Side-chain changes in a minibinder against a Haliotis fatty acid-binding protein

The target is an adipocyte-like fatty acid-binding protein from abalone (Haliotis). Its binding site combines a helical region, including Phe30, Phe33, Met37, Met46 and Phe49, with strands and loops bearing Trp72, Gln119 and Arg143.

Target sequence: MAESQSESDNLREIRTKFVGKWRLVGSENFEDFLKEMGAPYPARKMAGFSKPDCEVSIIDDKVKVNTTTTFWSQEDIIQFDVDYEKEIQKTKMKCHAKYDGGSIHMTMEPIDGSSIKPQKQTRYIEDGNMVLKIEVGDVVAKRIFGRV

Starting binder: EIEYSDEEIEHMLEVYKENAKTYSPEELKKEIEKRKDKFSEEVRKWLEEMAKNEKAWRLIIYLLNI

The two are predicted to dock like this:
């Protein structure tokens, strides 16, 4: 019996579904997410004002997500089926990602006791939009991106 | 609850834009002082307190890109 899904099949699906340019068009529970992360009110106003774009691409069998606002940009390179480290704003994070059920699943947690809490991020397509679902503590929030 | 104008929020973001790659409390203080007439006293005081706190800076920069 032939295997129904391989890593190259996964990357092919990701290329079809996720690769491209996206622009924030909506959010759900983002204020509660910011509170759960410990952001004080002024910081929550700044973060709520920011409207990121992102570009998804595939590089060396990894998924790159480049998030850009008017003010700066952040790159995230997602590696599947291995534990890997990345650095976000001087915080080292331990990450693990999986492609399953049409979704990109990623967990990340700080290695060094930073104020960035452990979280789960899931990317999926819904009604032609890319949804970034973020789970931290008991809070579930969403960032909703429309294809550009 | 204090309402911040869009213009005030934009100036707050400009402070962090100039310091988004490297934490420098000295440079943050300079950027806040440069724009002090753009902030209410409460916002200016908050920005000055946050300039002293690297953990707060890390969190804010992270949250601005989510």
């Amino acid at each position: 019996m032939a295997e129904s899904q391989s890593e190259s099949d996964n990357l092919r699906e990701i290329r079809t579904k996720f690769v491209g340019k996206w622009r924030l068009v909506g959010s759900e529970n983002f204020e509660d997410f910011l509170k759960e992360m410990g952001a004080p009110y002024p910081a929550r106003k700044m973060a709520g004002f920011s409207k990121p774009d992102c570009e998804v691409s595939i590089i060396d069998d990894k998924v790159k997500v480049n998030t850009t606002t008017t003010f700066w940009s952040q790159e995230d390179i997602i590696q599947f089926d291995v534990d890997y480290e990345k650095e976000i704003q001087k915080t080292k994070m331990k990450c693990h990602a999986k492609y399953d059920g049409g979704s990109i699943h990623m967990t990340m947690e700080p290695i060094d006791g930073s104020s960035i809490k452990p979280q789960k991020q899931t990317r999926y397509i819904e009604d032609g939009n890319m949804v970034l679902k973020i789970e931290v503590g008991d809070v579930v929030a969403k960032r909703i991106f429309g294809r550009v | 609850e204090i309402e911040y104008s869009d213009e005030e929020i934009e100036h707050m973001l400009e402070v962090y834009k100039e310091n988004a790659k490297t934490y420098s409390p000295e440079e943050l203080k300079k950027e806040i002082e440069k724009r002090k007439d753009k902030f209410s006293e409460e916002v200016r005081k908050w920005l000055e307190e946050m300039a002293k706190n690297e953990k707060a800076w890390r969190l804010i920069i992270y949250l601005l890109n989510i």

The 66-residue binder meets this site mainly through its first and fourth helices. All structures and binding effects described here are computed, and none is measured. Each mutant is compared with the baseline, the best design so far, and its changes are kept only if it improves on it.

The first mutant, Tyr23Arg with Ile66Tyr, is expected to reduce affinity sharply. Binder Tyr23 has no steady target contact, whereas Ile66, at the end of the chain, rests against the target's Phe30 and Phe33. The mutant has no reliable pose, so its contacts cannot be read.

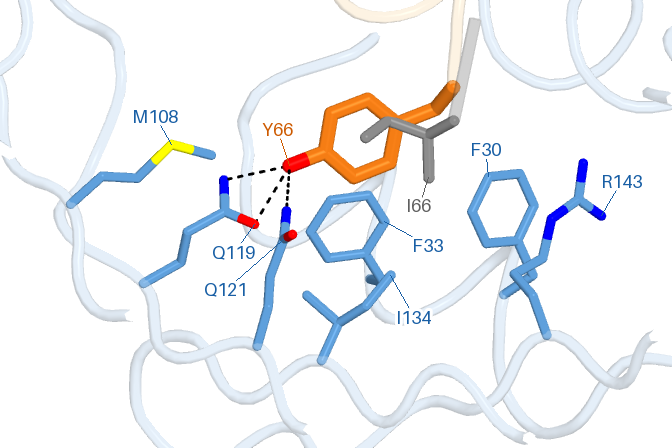
Ile66Tyr near target Phe30, Phe33 and Arg143, with the old side chain gray, the new one orange and target residues blue. Throughout, dashed lines are the polar contacts of just the one model drawn; the text goes by what most predictions agree on, which may be fewer bonds.

Pairing Ala20Gly with Ile66Tyr also brings a large predicted loss. Glycine removes the methyl group of a binder residue that touches target Trp72. The pose is again uncertain, and the shared tyrosine becomes a suspect.

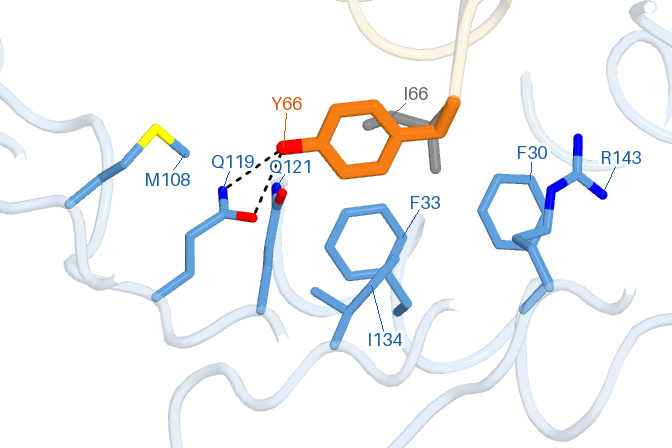
Ile66Tyr beside target Phe30, Phe33, Gln119 and Gln121.

Leu13Ile with Trp46Arg is expected to weaken binding greatly. Binder Leu13 lies against target Met46, Phe49 and Phe71, while binder Trp46 covers target Pro40, Pro42, Ala43 and Met46. No dependable pose emerges, but a charged arginine plausibly suits that nonpolar patch poorly.

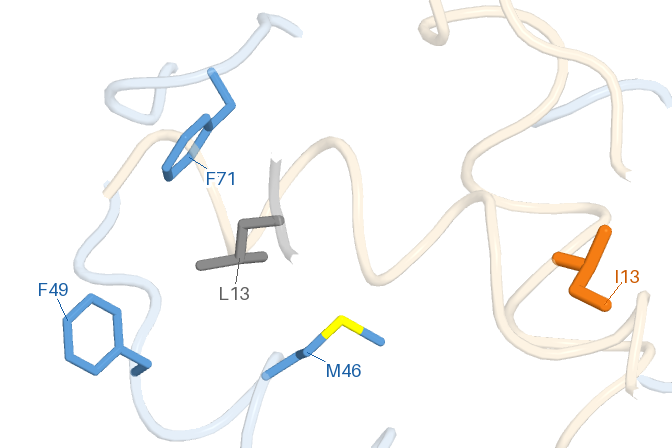
Leu13Ile, laid onto the earlier design's pose, with target Met46, Phe49 and Phe71.

With Glu14Tyr and Leu59Tyr, predicted affinity falls steeply. Binder Glu14 only grazes target Phe71, and Leu59 sits against target Met37. A ring at position 59 may be too bulky, although the mutant cannot be placed well enough to tell.

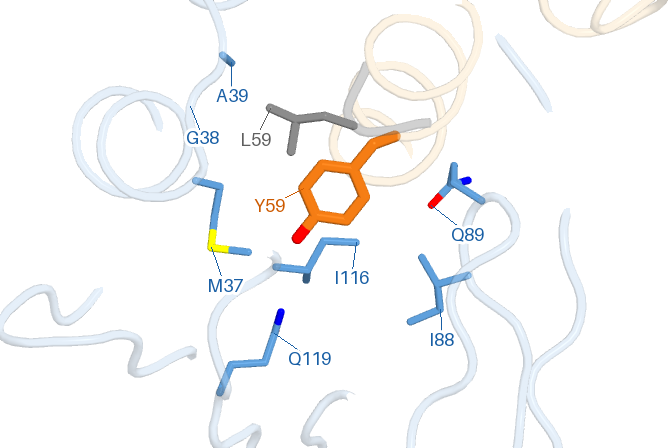
Leu59Tyr near target Met37, Gly38 and Ile116.

Tyr16Leu with Asn65Leu is expected to enhance affinity. Binder Leu16 keeps target Met46 and adds Trp72. Leu65 retains the asparagine's contacts with target Trp72 and Gln74 and extends to Thr67 and Ser73. A nonpolar side chain may pack better beside the tryptophan than an amide does. Both changes enter the baseline.

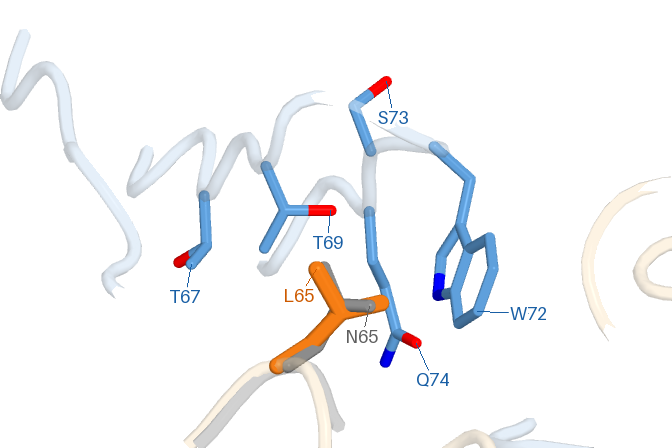
Asn65Leu among target Thr67, Trp72, Ser73 and Gln74.

Combining Arg58Asp and Leu59Arg is expected to reduce affinity severely. Binder position 58 loses target Gln89, and position 59 gives up Met37 while forming a hydrogen bond to Ser115. Binder Glu54 gains a salt bridge with target Lys90, but the new polar interactions apparently cannot replace the lost packing.

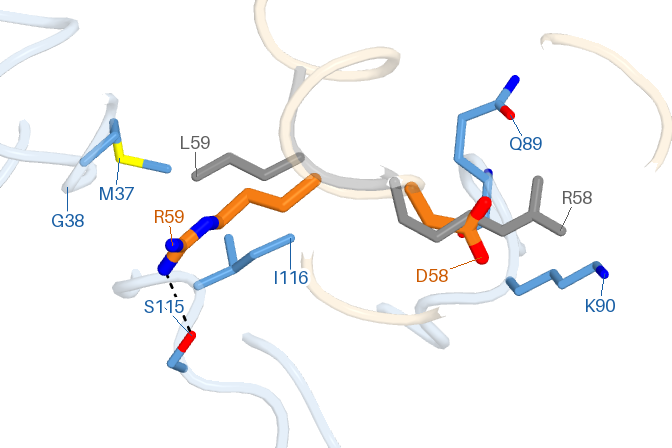
Arg58Asp and Leu59Arg near target Met37, Gln89, Lys90 and Ser115.

Lys17Ser with Leu64Phe leaves predicted affinity essentially unchanged. Binder Phe64 reaches target Thr69 and Phe71, loses Ala47 and keeps its backbone hydrogen bond to Ser50. The short Ser17 no longer meets target Phe71. Gains and losses may cancel, and the baseline stays.

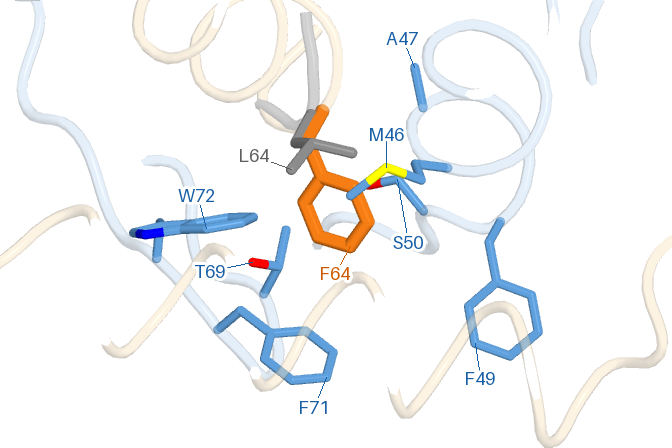
Leu64Phe among target Met46, Ser50, Thr69, Phe71 and Trp72.

The triple mutant Glu1Phe, Glu14Phe and Trp46Ile is expected to reduce affinity. Binder position 1 loses a salt bridge to target Arg44, while Phe14 still contacts Phe71. Of the target patch under the broad tryptophan ring, Ile46 keeps only Pro42, suggesting that this position needs size as well as hydrophobicity.

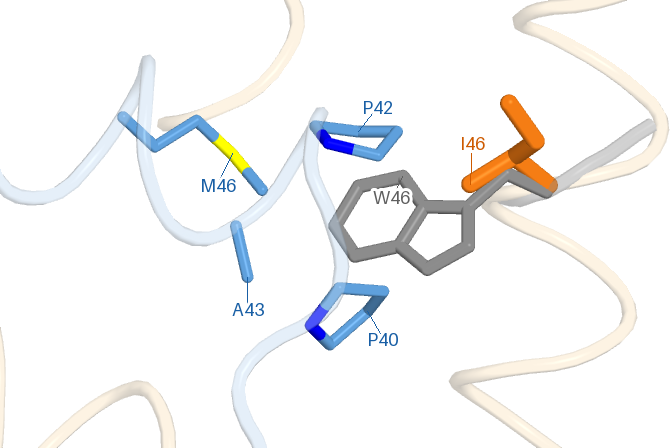
Trp46Ile facing target Pro40, Pro42, Ala43 and Met46.

For Ile2Leu with Ile66Tyr, the prediction is much weaker binding. Binder position 2 loses its backbone hydrogen bond to target Tyr41. Tyr66 keeps the isoleucine's partners, reaches target Ile134 and hydrogen-bonds to Gln119 and Gln121. Yet binder Tyr62 loses target Met37, so the larger ring may disturb its neighbors.

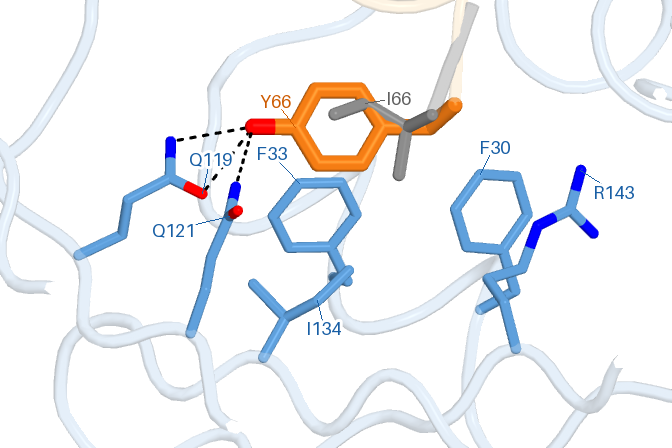
Ile66Tyr with target Phe30, Phe33, Gln119, Gln121 and Ile134.

Glu3His with Glu10Asp is expected to lower affinity. Binder position 3 loses its faint touch on target Tyr41, and the shorter Asp10 hardly reaches Phe49, against which glutamate packs. The salt bridge from binder Glu1 to target Arg44 also disappears. Even a charge-preserving change can remove packing.

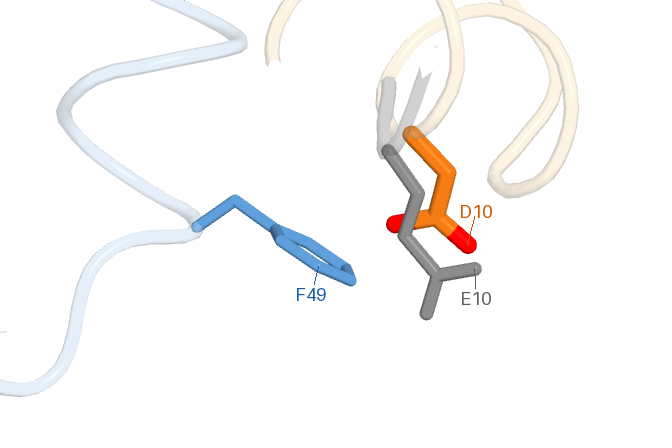
Glu10Asp beside target Phe49.

Higher affinity is expected from Leu16Tyr with Trp57Phe. Binder Tyr16 contacts target Met46 and Trp72 just as leucine does, and position 57 has no steady target contact before or after. Elsewhere, binder Glu42 gains target Pro42 and Glu1 loses its salt bridge, so the contacts offer no clear explanation. This becomes the baseline, with the original tyrosine restored and Leu65 retained.

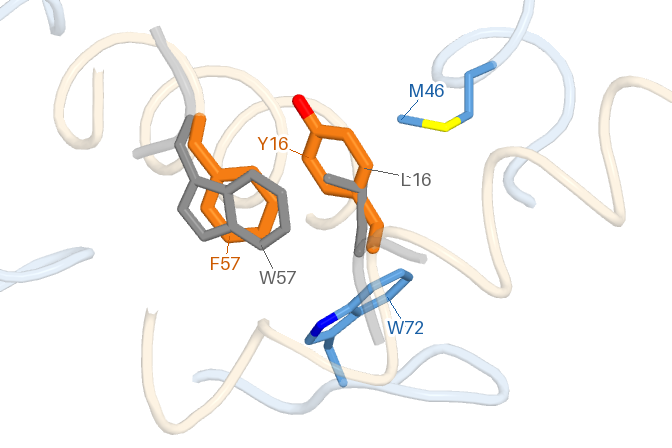
Leu16Tyr and Trp57Phe, shown with target Met46 and Trp72.

On this baseline, Tyr23Arg with Ile66Tyr is expected to reduce affinity. Binder Arg23 just brushes target Lys90, and Tyr66 again bonds to Gln119 and Gln121. Binder Arg58 trades its hydrogen bond to target Gln89 for a salt bridge with Asp112. The added polar contacts bring no net predicted benefit.

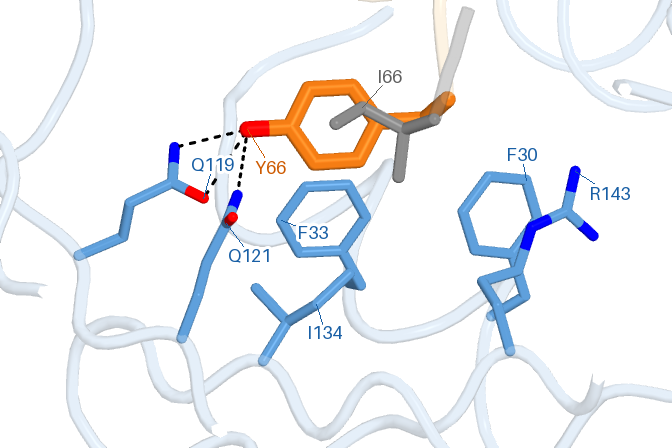
Ile66Tyr near target Gln119, Gln121, Ile134 and Arg143.

Together, Ala20Gly, Ile60Thr and Ile61Leu are expected to enhance affinity. Binder Gly20 largely withdraws from target Trp72, while Leu61 picks it up and keeps Gln89. The smaller Thr60 retains target Ala43 but loses Ala39. Leucine's different branching may fit the tryptophan better, though no change is tested alone. All three join the baseline.

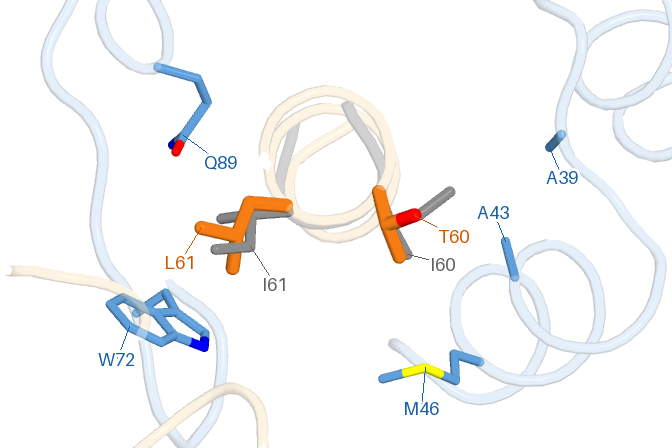
Ile60Thr and Ile61Leu near target Ala39, Ala43, Trp72 and Gln89.

Tyr62Met with Ile66Tyr causes a large drop in predicted affinity. Binder Tyr62 nestles among target Met37, Ile88, Met108 and Ile116 and hydrogen-bonds to Gln119 and Gln121. Methionine has neither the ring nor the hydroxyl, which may contribute to the lack of a reliable pose.

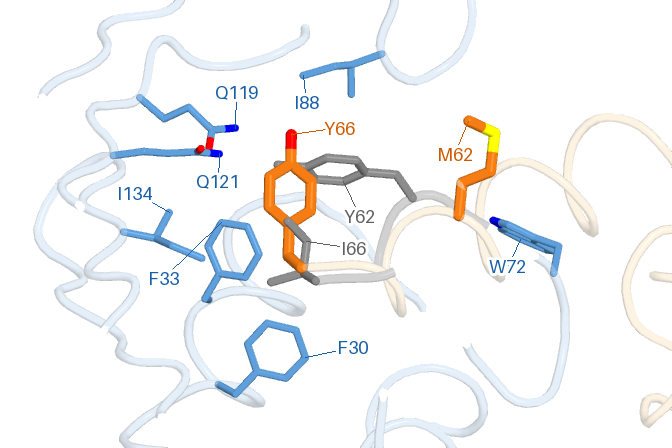
Tyr62Met and Ile66Tyr with target Phe30, Phe33, Ile88, Gln119 and Gln121.

Applied to the current baseline, Tyr23Arg with Ile66Tyr is expected to reduce affinity drastically. The pose is uncertain, leaving it unclear whether anything replaces the fit of binder Ile66 against target Phe30 and Phe33.

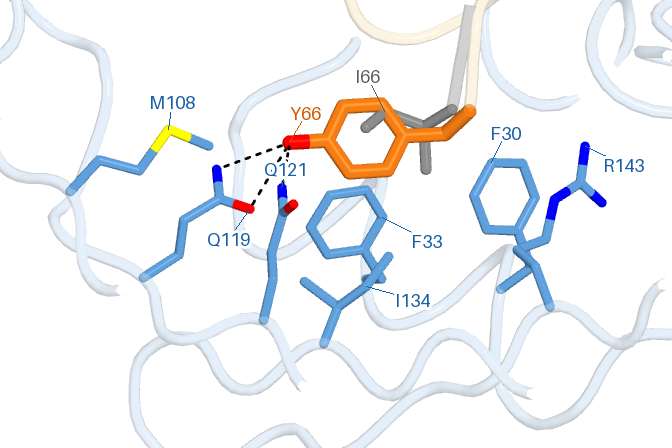
Ile66Tyr beside target Phe30, Phe33 and Met108.

Leu13Val, Leu65Lys and Ile66Tyr together give far lower predicted affinity. The shorter binder Val13 loses target Phe49, and Lys65 leaves Thr67, Trp72 and Ser73 for Ile88. Tyr66 bonds to target Gln119 and Gln121, but binder Tyr62 loses Gln121 and Met108, suggesting that the two tyrosines compete.

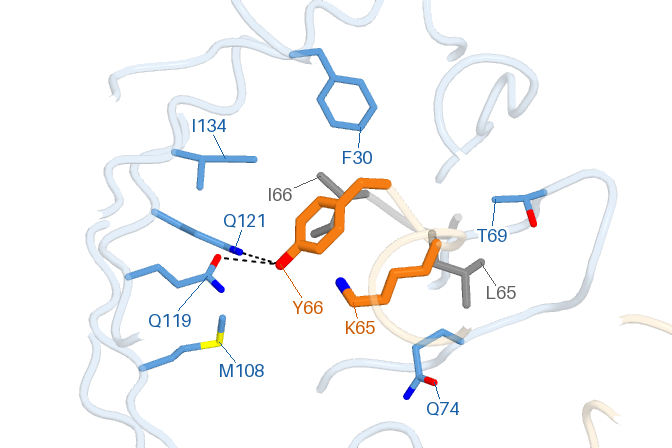
Leu65Lys and Ile66Tyr near target Phe30, Gln74, Met108 and Gln121.

Reduced affinity is expected for Glu3Ile with Tyr16Trp. Binder Glu3 now forms a salt bridge with target Lys45, which isoleucine cannot make. Trp16 adds target Trp72 to its Met46 contact, but binder Thr60 loses Ala43. The extra aromatic surface apparently does not compensate.

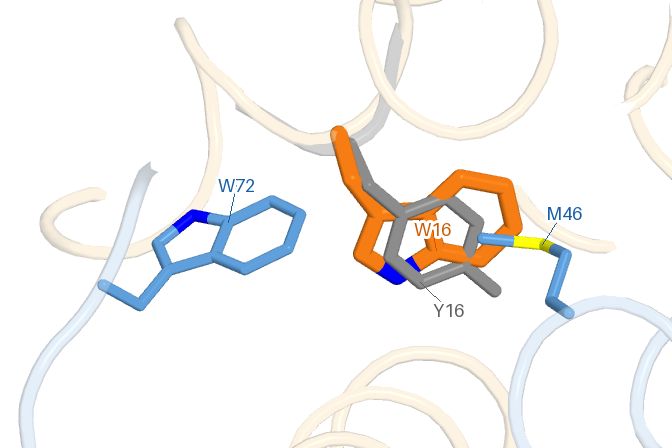
Tyr16Trp with target Met46 and Trp72.

The mutant carrying Tyr23Arg, Tyr62Met and Ile66Tyr is expected to bind far more weakly. It replaces both binder Tyr62, with its packing and hydrogen bonds to the target's glutamines, and Ile66, which meets the target's phenylalanines. No trustworthy pose shows which loss matters more.

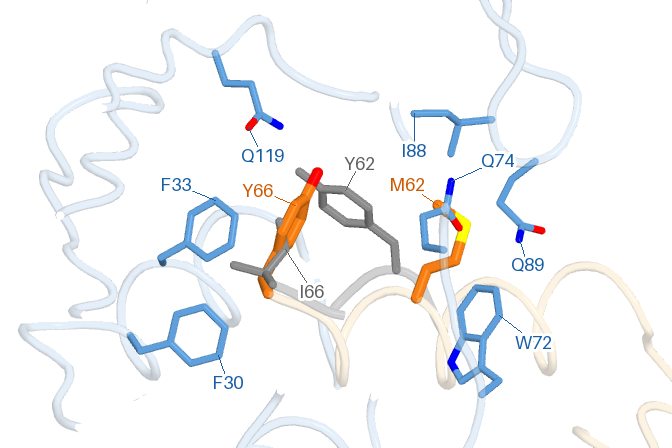
Tyr62Met and Ile66Tyr near target Phe30, Phe33, Ile88 and Gln119.

The best design overall carries Ala20Gly, Trp57Phe, Ile60Thr, Ile61Leu and Asn65Leu. Its interface is modelled with confidence, and its predicted affinity is far higher than that of the starting binder.

Final binder: EIEYSDEEIEHMLEVYKENGKTYSPEELKKEIEKRKDKFSEEVRKWLEEMAKNEKAFRLTLYLLLI

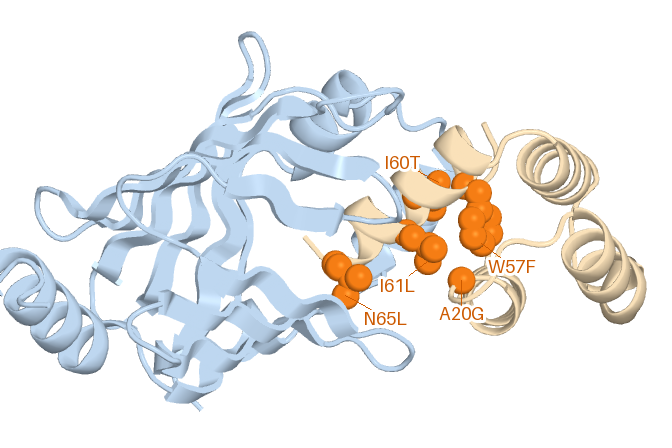
The final complex, with the target pale blue, the binder pale orange and side chains that differ from the start as orange spheres.

The predictions favor close nonpolar packing from the binder's fourth helix and tail: Leu59 and Leu63 against target Met37, Leu61 and Leu65 against Trp72, Leu64 against Met46, and Ile66 against Phe30 and Phe33. Binder Tyr62 supplies both a ring for packing and a hydroxyl near the target's glutamines. Backbone hydrogen bonds tie binder positions 2, 64 and 66 to target Tyr41, Ser50 and Arg143.

Elsewhere, they favor binder Trp46 over the target's proline patch, Leu13 and Glu10 long enough to reach target Phe49, and Glu3 opposite target Lys45. They disfavor charge at binder positions 46, 59 and 65, smaller side chains at 10, 13, 46 and 62, and tyrosine at 59 or 66. Each preference is an inference from combined changes. The most consistent concerns Tyr66, since every mutant carrying it is expected to reduce affinity, even when it adds hydrogen bonds.